# Substitutions in a minibinder against thioredoxin-dependent peroxiredoxin

The target is thioredoxin-dependent peroxiredoxin: MPKPPEPGSRAPEFTLPGVLLEEDIAERRDYRLTEAKGSPLVLVFYPGDDTAVCTKQLCSYTSDLDRFKDLGATVWGVSPQDLDSHERFARKHRLAFPLLADTDRAIARAYGIAVPGLGLRRSVFILDGDGTVRWKHVALAGLTFQHSDTLAAQLAALRD

The starting minibinder is: SDYLNFPGVPFSELMADLVYLFDMFRDYVLKNKPSAENKDARELFAFVYDVLRYFDRRFKEETGDYSLQKKLKAELKKEYPELYKKYMQ

The two are predicted to dock like this:
Amino acid sequence: MPKPPEPGSRAPEFTLPGVLLEEDIAERRDYRLTEAKGSPLVLVFYPGDDTAVCTKQLCSYTSDLDRFKDLGATVWGVSPQDLDSHERFARKHRLAFPLLADTDRAIARAYGIAVPGLGLRRSVFILDGDGTVRWKHVALAGLTFQHSDTLAAQLAALRD
Amino acid sequence: SDYLNFPGVPFSELMADLVYLFDMFRDYVLKNKPSAENKDARELFAFVYDVLRYFDRRFKEETGDYSLQKKLKAELKKEYPELYKKYMQ
Repeated sequence: MPKPPEPGSRAPEFTLPGVLLEEDIAERRDYRLTEAKGSPLVLVFYPGDDTAVCTKQLCSYTSDLDRFKDLGATVWGVSPQDLDSHERFARKHRLAFPLLADTDRAIARAYGIAVPGLGLRRSVFILDGDGTVRWKHVALAGLTFQHSDTLAAQLAALRD
Repeated sequence: SDYLNFPGVPFSELMADLVYLFDMFRDYVLKNKPSAENKDARELFAFVYDVLRYFDRRFKEETGDYSLQKKLKAELKKEYPELYKKYMQ
């Protein structure tokens, strides 16, 4: 039975295709976890594009991106839908951080959050600049999401 | 340490999420009618079994009582009325 990485352990490495919408221009490229090193990363696993809870969650994080940036952090979203779906989702809701495609759920499995047949458990991992997990929240299924205030408090705690 | 660990999450929120999980599980079973040889179904059943053990343990710690289903329905109706209407009647 796979387990999510604990605080203090290394986050599983990955390379995933992703899309970032900036000023109506969508850029597609590969995102490597190693490129996020040097600063904190908020890694957001969400079950599906354009669903009610996921939309609320990712819109709220988009609204607070300047706050996360002031705390030194970047934000990446990850879900099983492909880049065409991610791009439509980002355009519809003006999502302003990269959305990565884990279409075979291999990274969800590596992070111990995959639920075969059902998808994945909504989760947030906060990594420090060394790629070490410093905090996580893994929902049972994910009817609700972690508020930006909680994430900001955990990012602020990294300075200790 | 345990992958079923929810620090700071209110019990009512966990109950709502449990109902949501079982609705998805029921819909999977009804739609796919999986055999015991299906790997995804076996892993899903193992996950659901672990969830049931967690909530059995949690109820023993809180109440020692089998009123979970009644509490769950009441909380869902109160806290998530649209989800309750759609999935719990």

All structures and outcomes here are computed, with a prediction model rather than an experiment judging each interface.

## Phe6 to Met, Leu21 to Arg and Asp50 to Asn

The first mutant changes three residues of the starting binder, our initial reference. Phe6, in a loop, rests against target Ala139 and Leu140. Leu21, in helix 1, meets target Leu140 and Ala141, while Asp50, in helix 2, has no lasting contact with the target.

The mutant scores far below the reference and is discarded. It cannot be placed reliably on the target. A charged arginine among nonpolar side chains is a plausible cause, but the three substitutions are not tested separately.

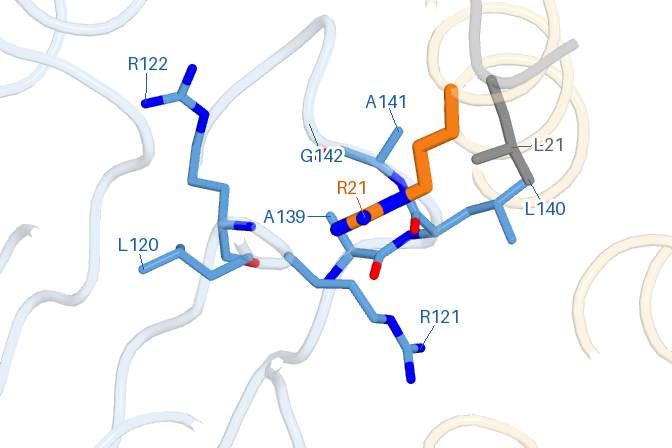
Leu21 to Arg laid onto the reference pose, with the old side chain gray, the new one orange, and target residues including Arg121, Leu140 and Ala141 blue. Throughout, dashed lines are the polar contacts of just the one model drawn; a bond that most other predictions lack is treated as absent in the text.

## Phe47 to Tyr

Binder Phe47, in helix 2, lies against target Val115 and Arg121. Tyrosine keeps the aromatic ring and adds a hydroxyl at its tip.

The modelled interface improves, and this mutant becomes the reference. Tyr47 retains the ring's contacts and adds hydrogen bonds to target Arg121 and the backbone of target Leu140. The gain probably comes from reaching nearby polar partners without giving up any packing.

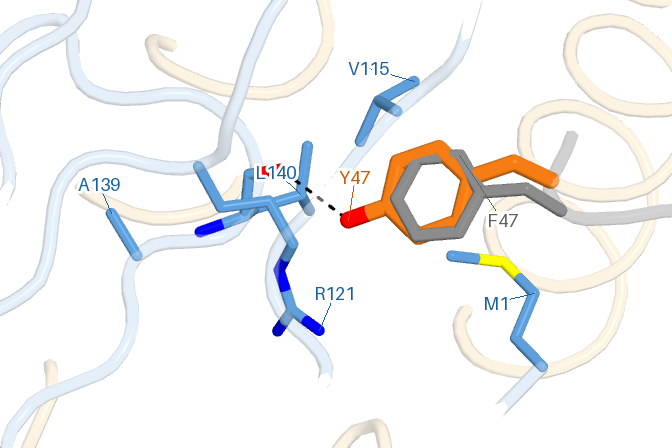
Phe47 to Tyr, with target Val115, Arg121 and Leu140.

## Leu18 to Ala

In helix 1 of the binder, Leu18 only grazes target Leu140. Alanine cuts its side chain back to a methyl group.

Predicted affinity is essentially unchanged, so the reference keeps Leu18. Although smaller, Ala18 sits against target Leu140 in the model. A small adjustment of the surrounding structure may make up for the lost bulk, which suggests that a large side chain is dispensable here.

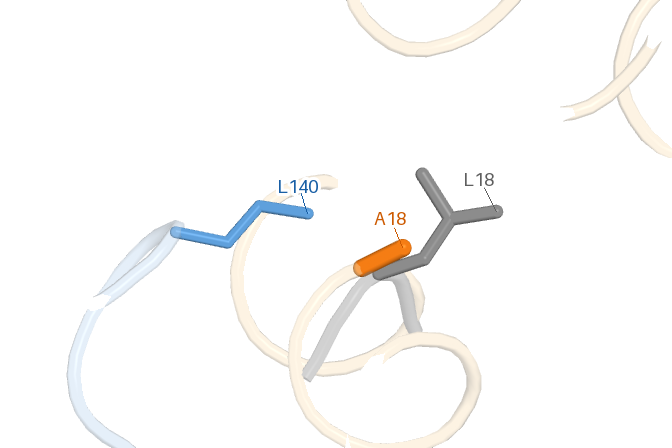
Leu18 to Ala, with target Leu140.

## Ala16 to Ser, Asp17 to Ile and Leu18 to Met

These three binder residues are neighbours in helix 1. Ala16 brushes target Leu143, and Leu18 brushes target Leu140. Between them, Asp17 hydrogen-bonds to the target backbone at Leu140, Ala141, Gly142 and Leu143, and also lies against target Leu140 and Ala141.

This mutant is predicted to bind far more weakly, and the reference stands. No dependable bound arrangement emerges. The isoleucine side chain cannot form the aspartate's hydrogen bonds, making it the likeliest cause, though the other substitutions may contribute.

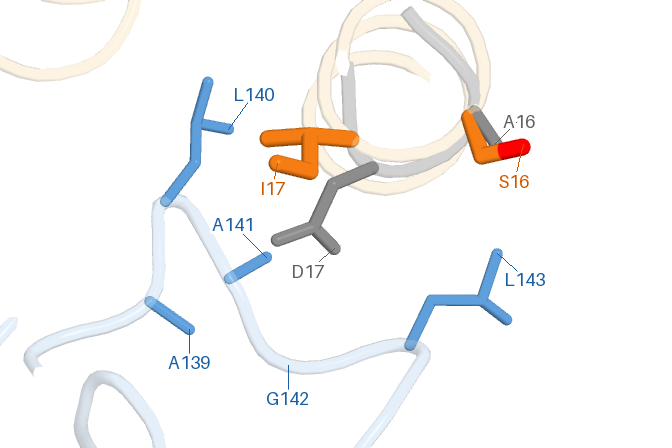
Asp17 to Ile and Ala16 to Ser laid onto the reference pose, with target Ala139 through Leu143.

## Asp17 to Met

Here binder Asp17 changes alone. Its carboxylate, bonded to the target backbone from Leu140 to Leu143, gives way to a flexible, uncharged side chain.

The result is a much poorer predicted binder, and Asp17 stays. The model finds no convincing position for the mutant. Backbone NH groups in a loop can cradle a carboxylate, and methionine would probably cover such groups while leaving them without a good hydrogen-bond partner.

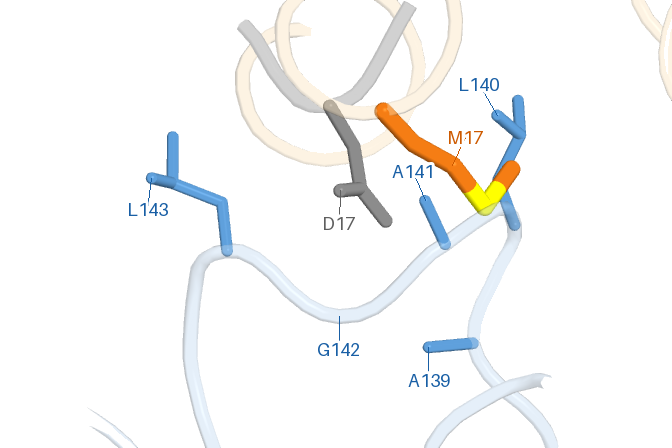
Asp17 to Met laid onto the reference pose, with target Ala139 through Leu143.

## Tyr28 to Gln

Further along helix 1, binder Tyr28 leans on target Gly117. Glutamine remains polar but lacks the ring.

Predicted affinity is lower, so the substitution is dropped. Gln28 makes only glancing contact with target Gly117 and Leu118. Glycine leaves its backbone exposed, and a broad, flat ring probably covers that surface better than a narrow, flexible side chain does.

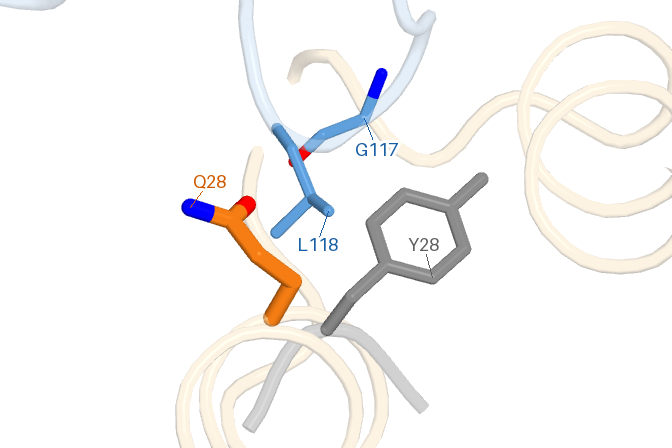
Tyr28 to Gln, with target Gly117 and Leu118.

## Val51 to Ala

Binder Val51, in helix 2, touches target Leu140. Alanine takes away its two branching methyl groups.

This mutant scores above the reference and replaces it, carrying Tyr47 and Ala51 forward. Ala51 still contacts target Leu140, and binder Leu18 and Tyr47 now press against that leucine too, although a hydrogen bond from binder Glu13 to target Thr144 is lost. The smaller residue may let the target leucine settle more snugly between the two helices. Alanine also favors helical structure more than valine does, which could help.

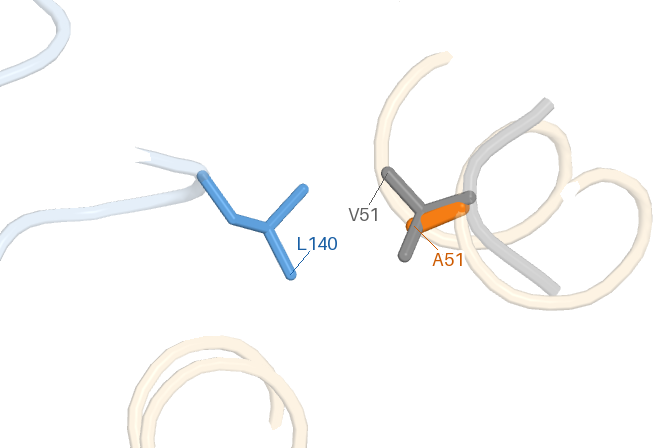
Val51 to Ala, with target Leu140.

## Asp17 to Leu

In the updated reference, binder Asp17 still hydrogen-bonds to the target backbone from Leu140 to Leu143. Leucine has a similar branched shape but is entirely nonpolar.

The modelled interface deteriorates sharply, and the reference is kept. The binder's placement becomes uncertain, as it does with methionine. Together, these two single substitutions suggest that the position depends on polar chemistry, for which shape and hydrophobic contact cannot compensate.

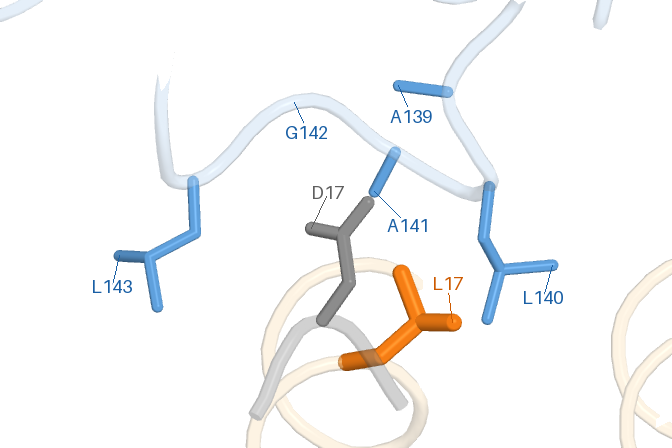
Asp17 to Leu laid onto the reference pose, with target Ala139 through Leu143.

## Asp17 to Glu

Glutamate retains the carboxylate that binder Asp17 presents to target Leu140 through Leu143, on a side chain one carbon longer.

The mutant scores about level with the reference and is not adopted. Its hydrogen bonds shift along the target backbone to Ala141, Gly142, Leu143 and Thr144, and Glu17 touches target Leu140, Gly142 and Leu143. Binder Leu18 loses its contact with target Leu140. The loop appears to accept a carboxylate at either length.

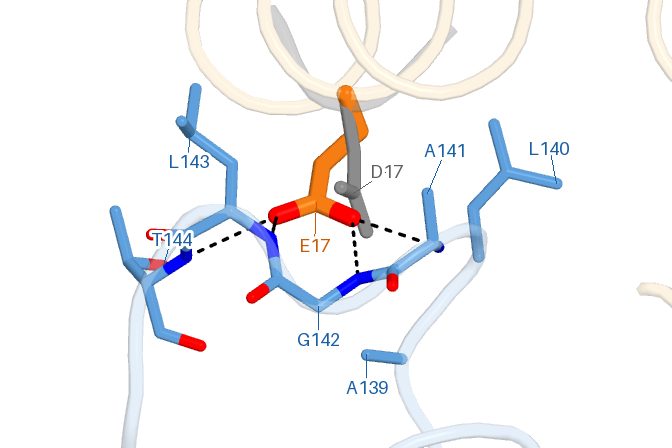
Asp17 to Glu, with target Ala139 through Thr144.

## Tyr3 to Gln, Leu44 to Gln and Phe55 to Trp

Binder Tyr3, in a loop, makes a backbone hydrogen bond to target Arg121. In helix 2, Leu44 lies against target Gly117, and Phe55 just reaches target Leu140.

Predicted affinity is far lower, and none of the substitutions is kept. The model gives no trustworthy complex from which to read new contacts. Glutamine at binder position 44 may weaken nonpolar packing, or tryptophan may crowd the space around target Leu140, but the individual effects cannot be separated.

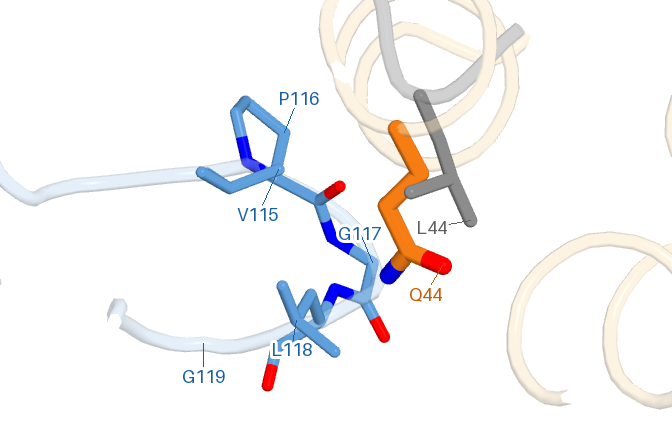
Leu44 to Gln laid onto the reference pose, with target Val115 through Gly119.

## Leu21 to Ile

Binder Leu21 contacts target Leu140 and Ala141 from helix 1. Isoleucine has the same size and nonpolar character, but branches closer to the backbone.

The mutant is predicted to bind much more weakly, so Leu21 remains. Its position on the target is no longer well defined. Moving the branch may spoil a close fit against the target or between the binder's own helices. Hydrophobicity alone does not seem to be enough here.

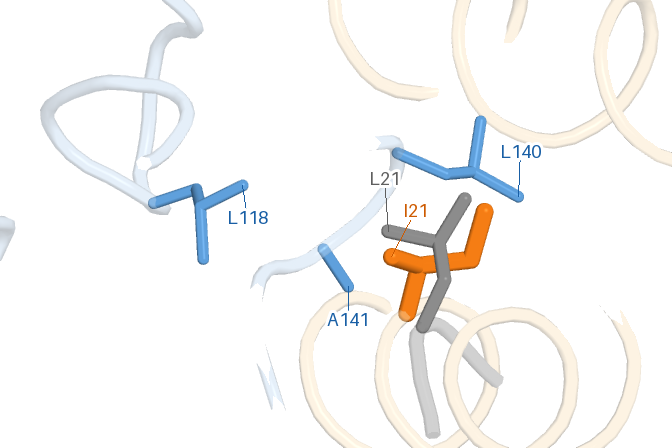
Leu21 to Ile, with target Leu118, Leu140 and Ala141.

## Pro34 to Leu

Pro34 sits in a binder loop and makes no sustained contact with the target. Leucine frees the backbone from the constraint of the proline ring.

The modelled interface is neither better nor worse, and the reference keeps proline. Leu34 also stays clear of the target. Elsewhere, binder Leu21 and Tyr47 gain contact with target Leu118, a reminder that added contacts need not raise predicted affinity.

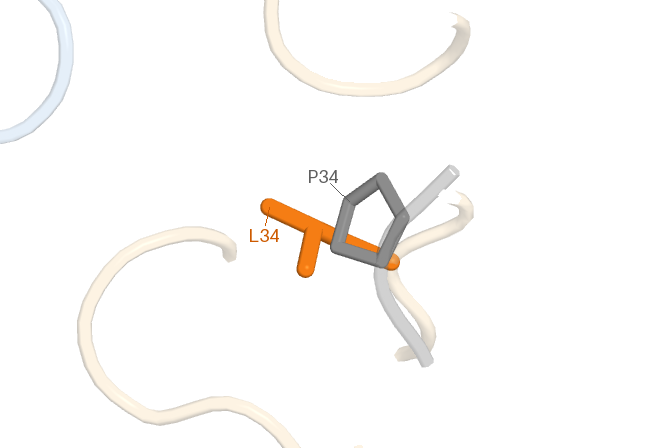
Pro34 to Leu, with no target residue near enough to be drawn.

## Phe11 to Lys, Asp17 to Glu and Lys73 to Tyr

Neither binder Phe11, in helix 1, nor Lys73, in helix 3, consistently touches the target. They change together with Asp17, which bonds to the target backbone from Leu140 to Leu143.

This mutant is a better predicted binder and becomes the reference, with all three substitutions joining Tyr47 and Ala51. Glu17 hydrogen-bonds to the target backbone from Ala141 to Thr144 and lies against target Leu140 and Leu143. Binder Phe6 gains contact with target Ala139, while Lys11 and Tyr73 remain off the interface.

The contacts do not readily explain the gain, since Asp17 to Glu alone makes no clear difference to the same reference. The other two substitutions may act through the binder's fold, with or without help from the glutamate.

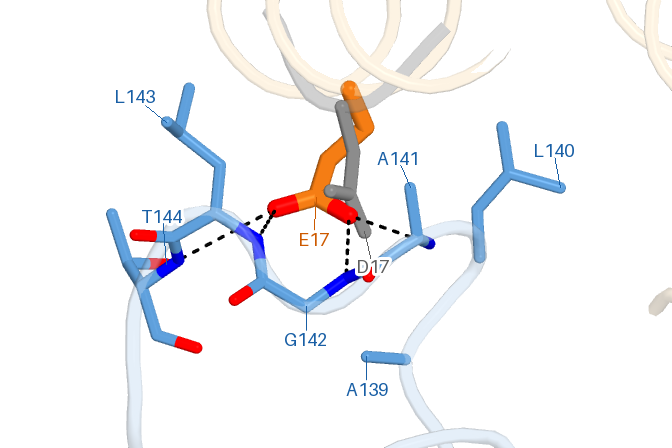
Asp17 to Glu in the triple mutant, with target Ala139 through Thr144.

## Ala46 to Ser

Binder Ala46 is next to Tyr47 in helix 2 but has no regular partner on the target. Serine adds a small hydroxyl.

Predicted affinity stays about the same, and Ala46 is retained. Ser46 does not engage the target either, so its hydroxyl probably has nothing to offer the interface.

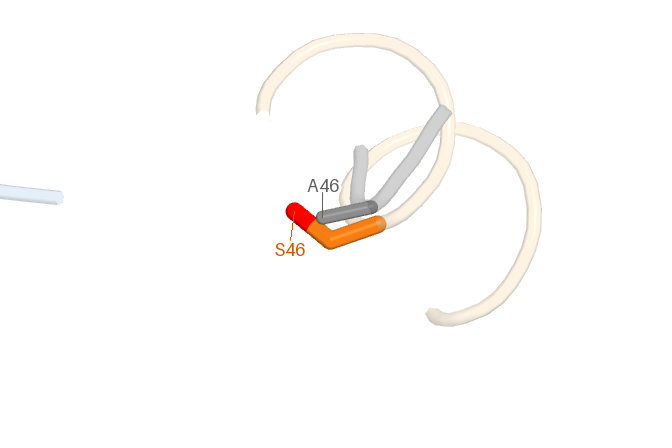
Ala46 to Ser, with no target residue near enough to be drawn.

## Tyr20 to Phe

From helix 1, binder Tyr20 rests on target Ala141 and Leu143. Phenylalanine removes only the hydroxyl.

The two designs score alike, and the reference keeps tyrosine. Phe20 meets the same target residues, which suggests that the ring does the work. This contrasts with binder position 47, where the hydroxyl finds hydrogen-bond partners and improves the prediction.

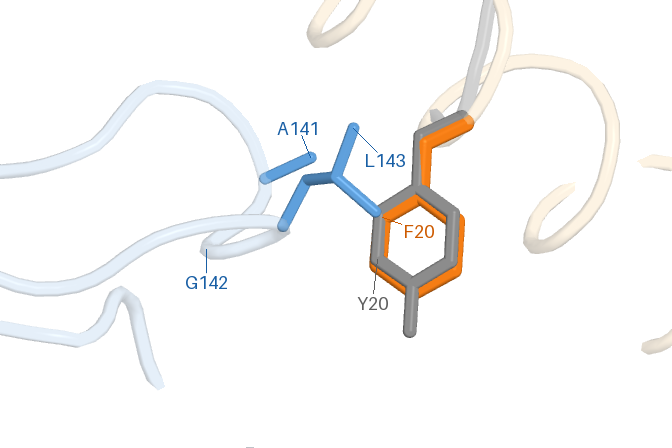
Tyr20 to Phe, with target Ala141, Gly142 and Leu143.

## Phe6 to Arg

Binder Phe6 reaches from its loop to target Ala139 and Leu140. Arginine replaces the ring with a long, positively charged side chain.

The mutant scores far below the reference and is set aside. Arg6 makes no persistent contact with the target. The likely reason is that this nonpolar patch suits an aromatic ring but cannot repay the cost of removing a charged group from water.

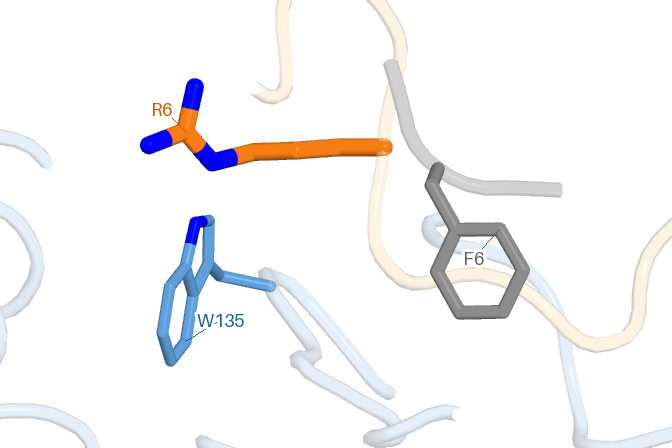
Phe6 to Arg, with the reference binder laid onto the mutant's pose and target Trp135 drawn.

## The resulting design and what the predictions favor

The best design overall carries Phe11 to Lys, Asp17 to Glu, Phe47 to Tyr, Val51 to Ala and Lys73 to Tyr. It scores far above the starting binder, and its interface is predicted with confidence.

Its sequence is: SDYLNFPGVPKSELMAELVYLFDMFRDYVLKNKPSAENKDARELFAYVYDALRYFDRRFKEETGDYSLQKKLYAELKKEYPELYKKYMQ

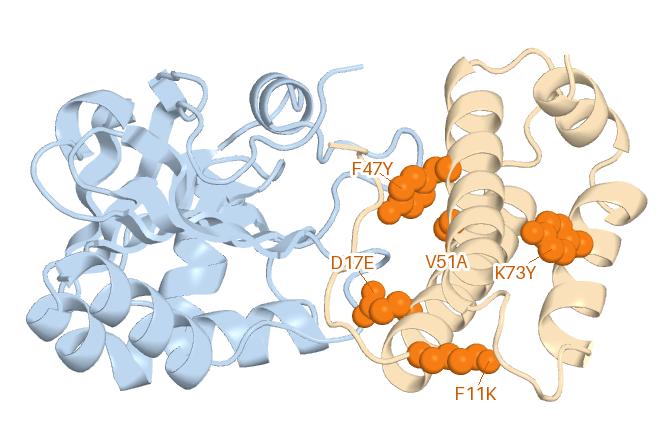
The whole final complex, with the target pale blue, the binder pale orange, and side chains that differ from the start as orange spheres.

The predictions favor a binder that offers a carboxylate to the target loop from Leu140 to Thr144 and surrounds target Leu140 with closely fitting nonpolar groups. Aspartate or glutamate at binder position 17 supplies the carboxylate. Around the target leucine, the preferred binder residues are phenylalanine at 6, leucine at 21, a small alanine at 51 and tyrosine at 47, which also hydrogen-bonds to target Arg121 and the Leu140 backbone. Binder position 18 tolerates leucine or alanine, position 20 takes tyrosine or phenylalanine against target Ala141 and Leu143, and position 28 prefers tyrosine over target Gly117.

The modelled results argue against a nonpolar side chain at binder position 17, arginine at 6, isoleucine at 21, and trading the ring at 28 for glutamine.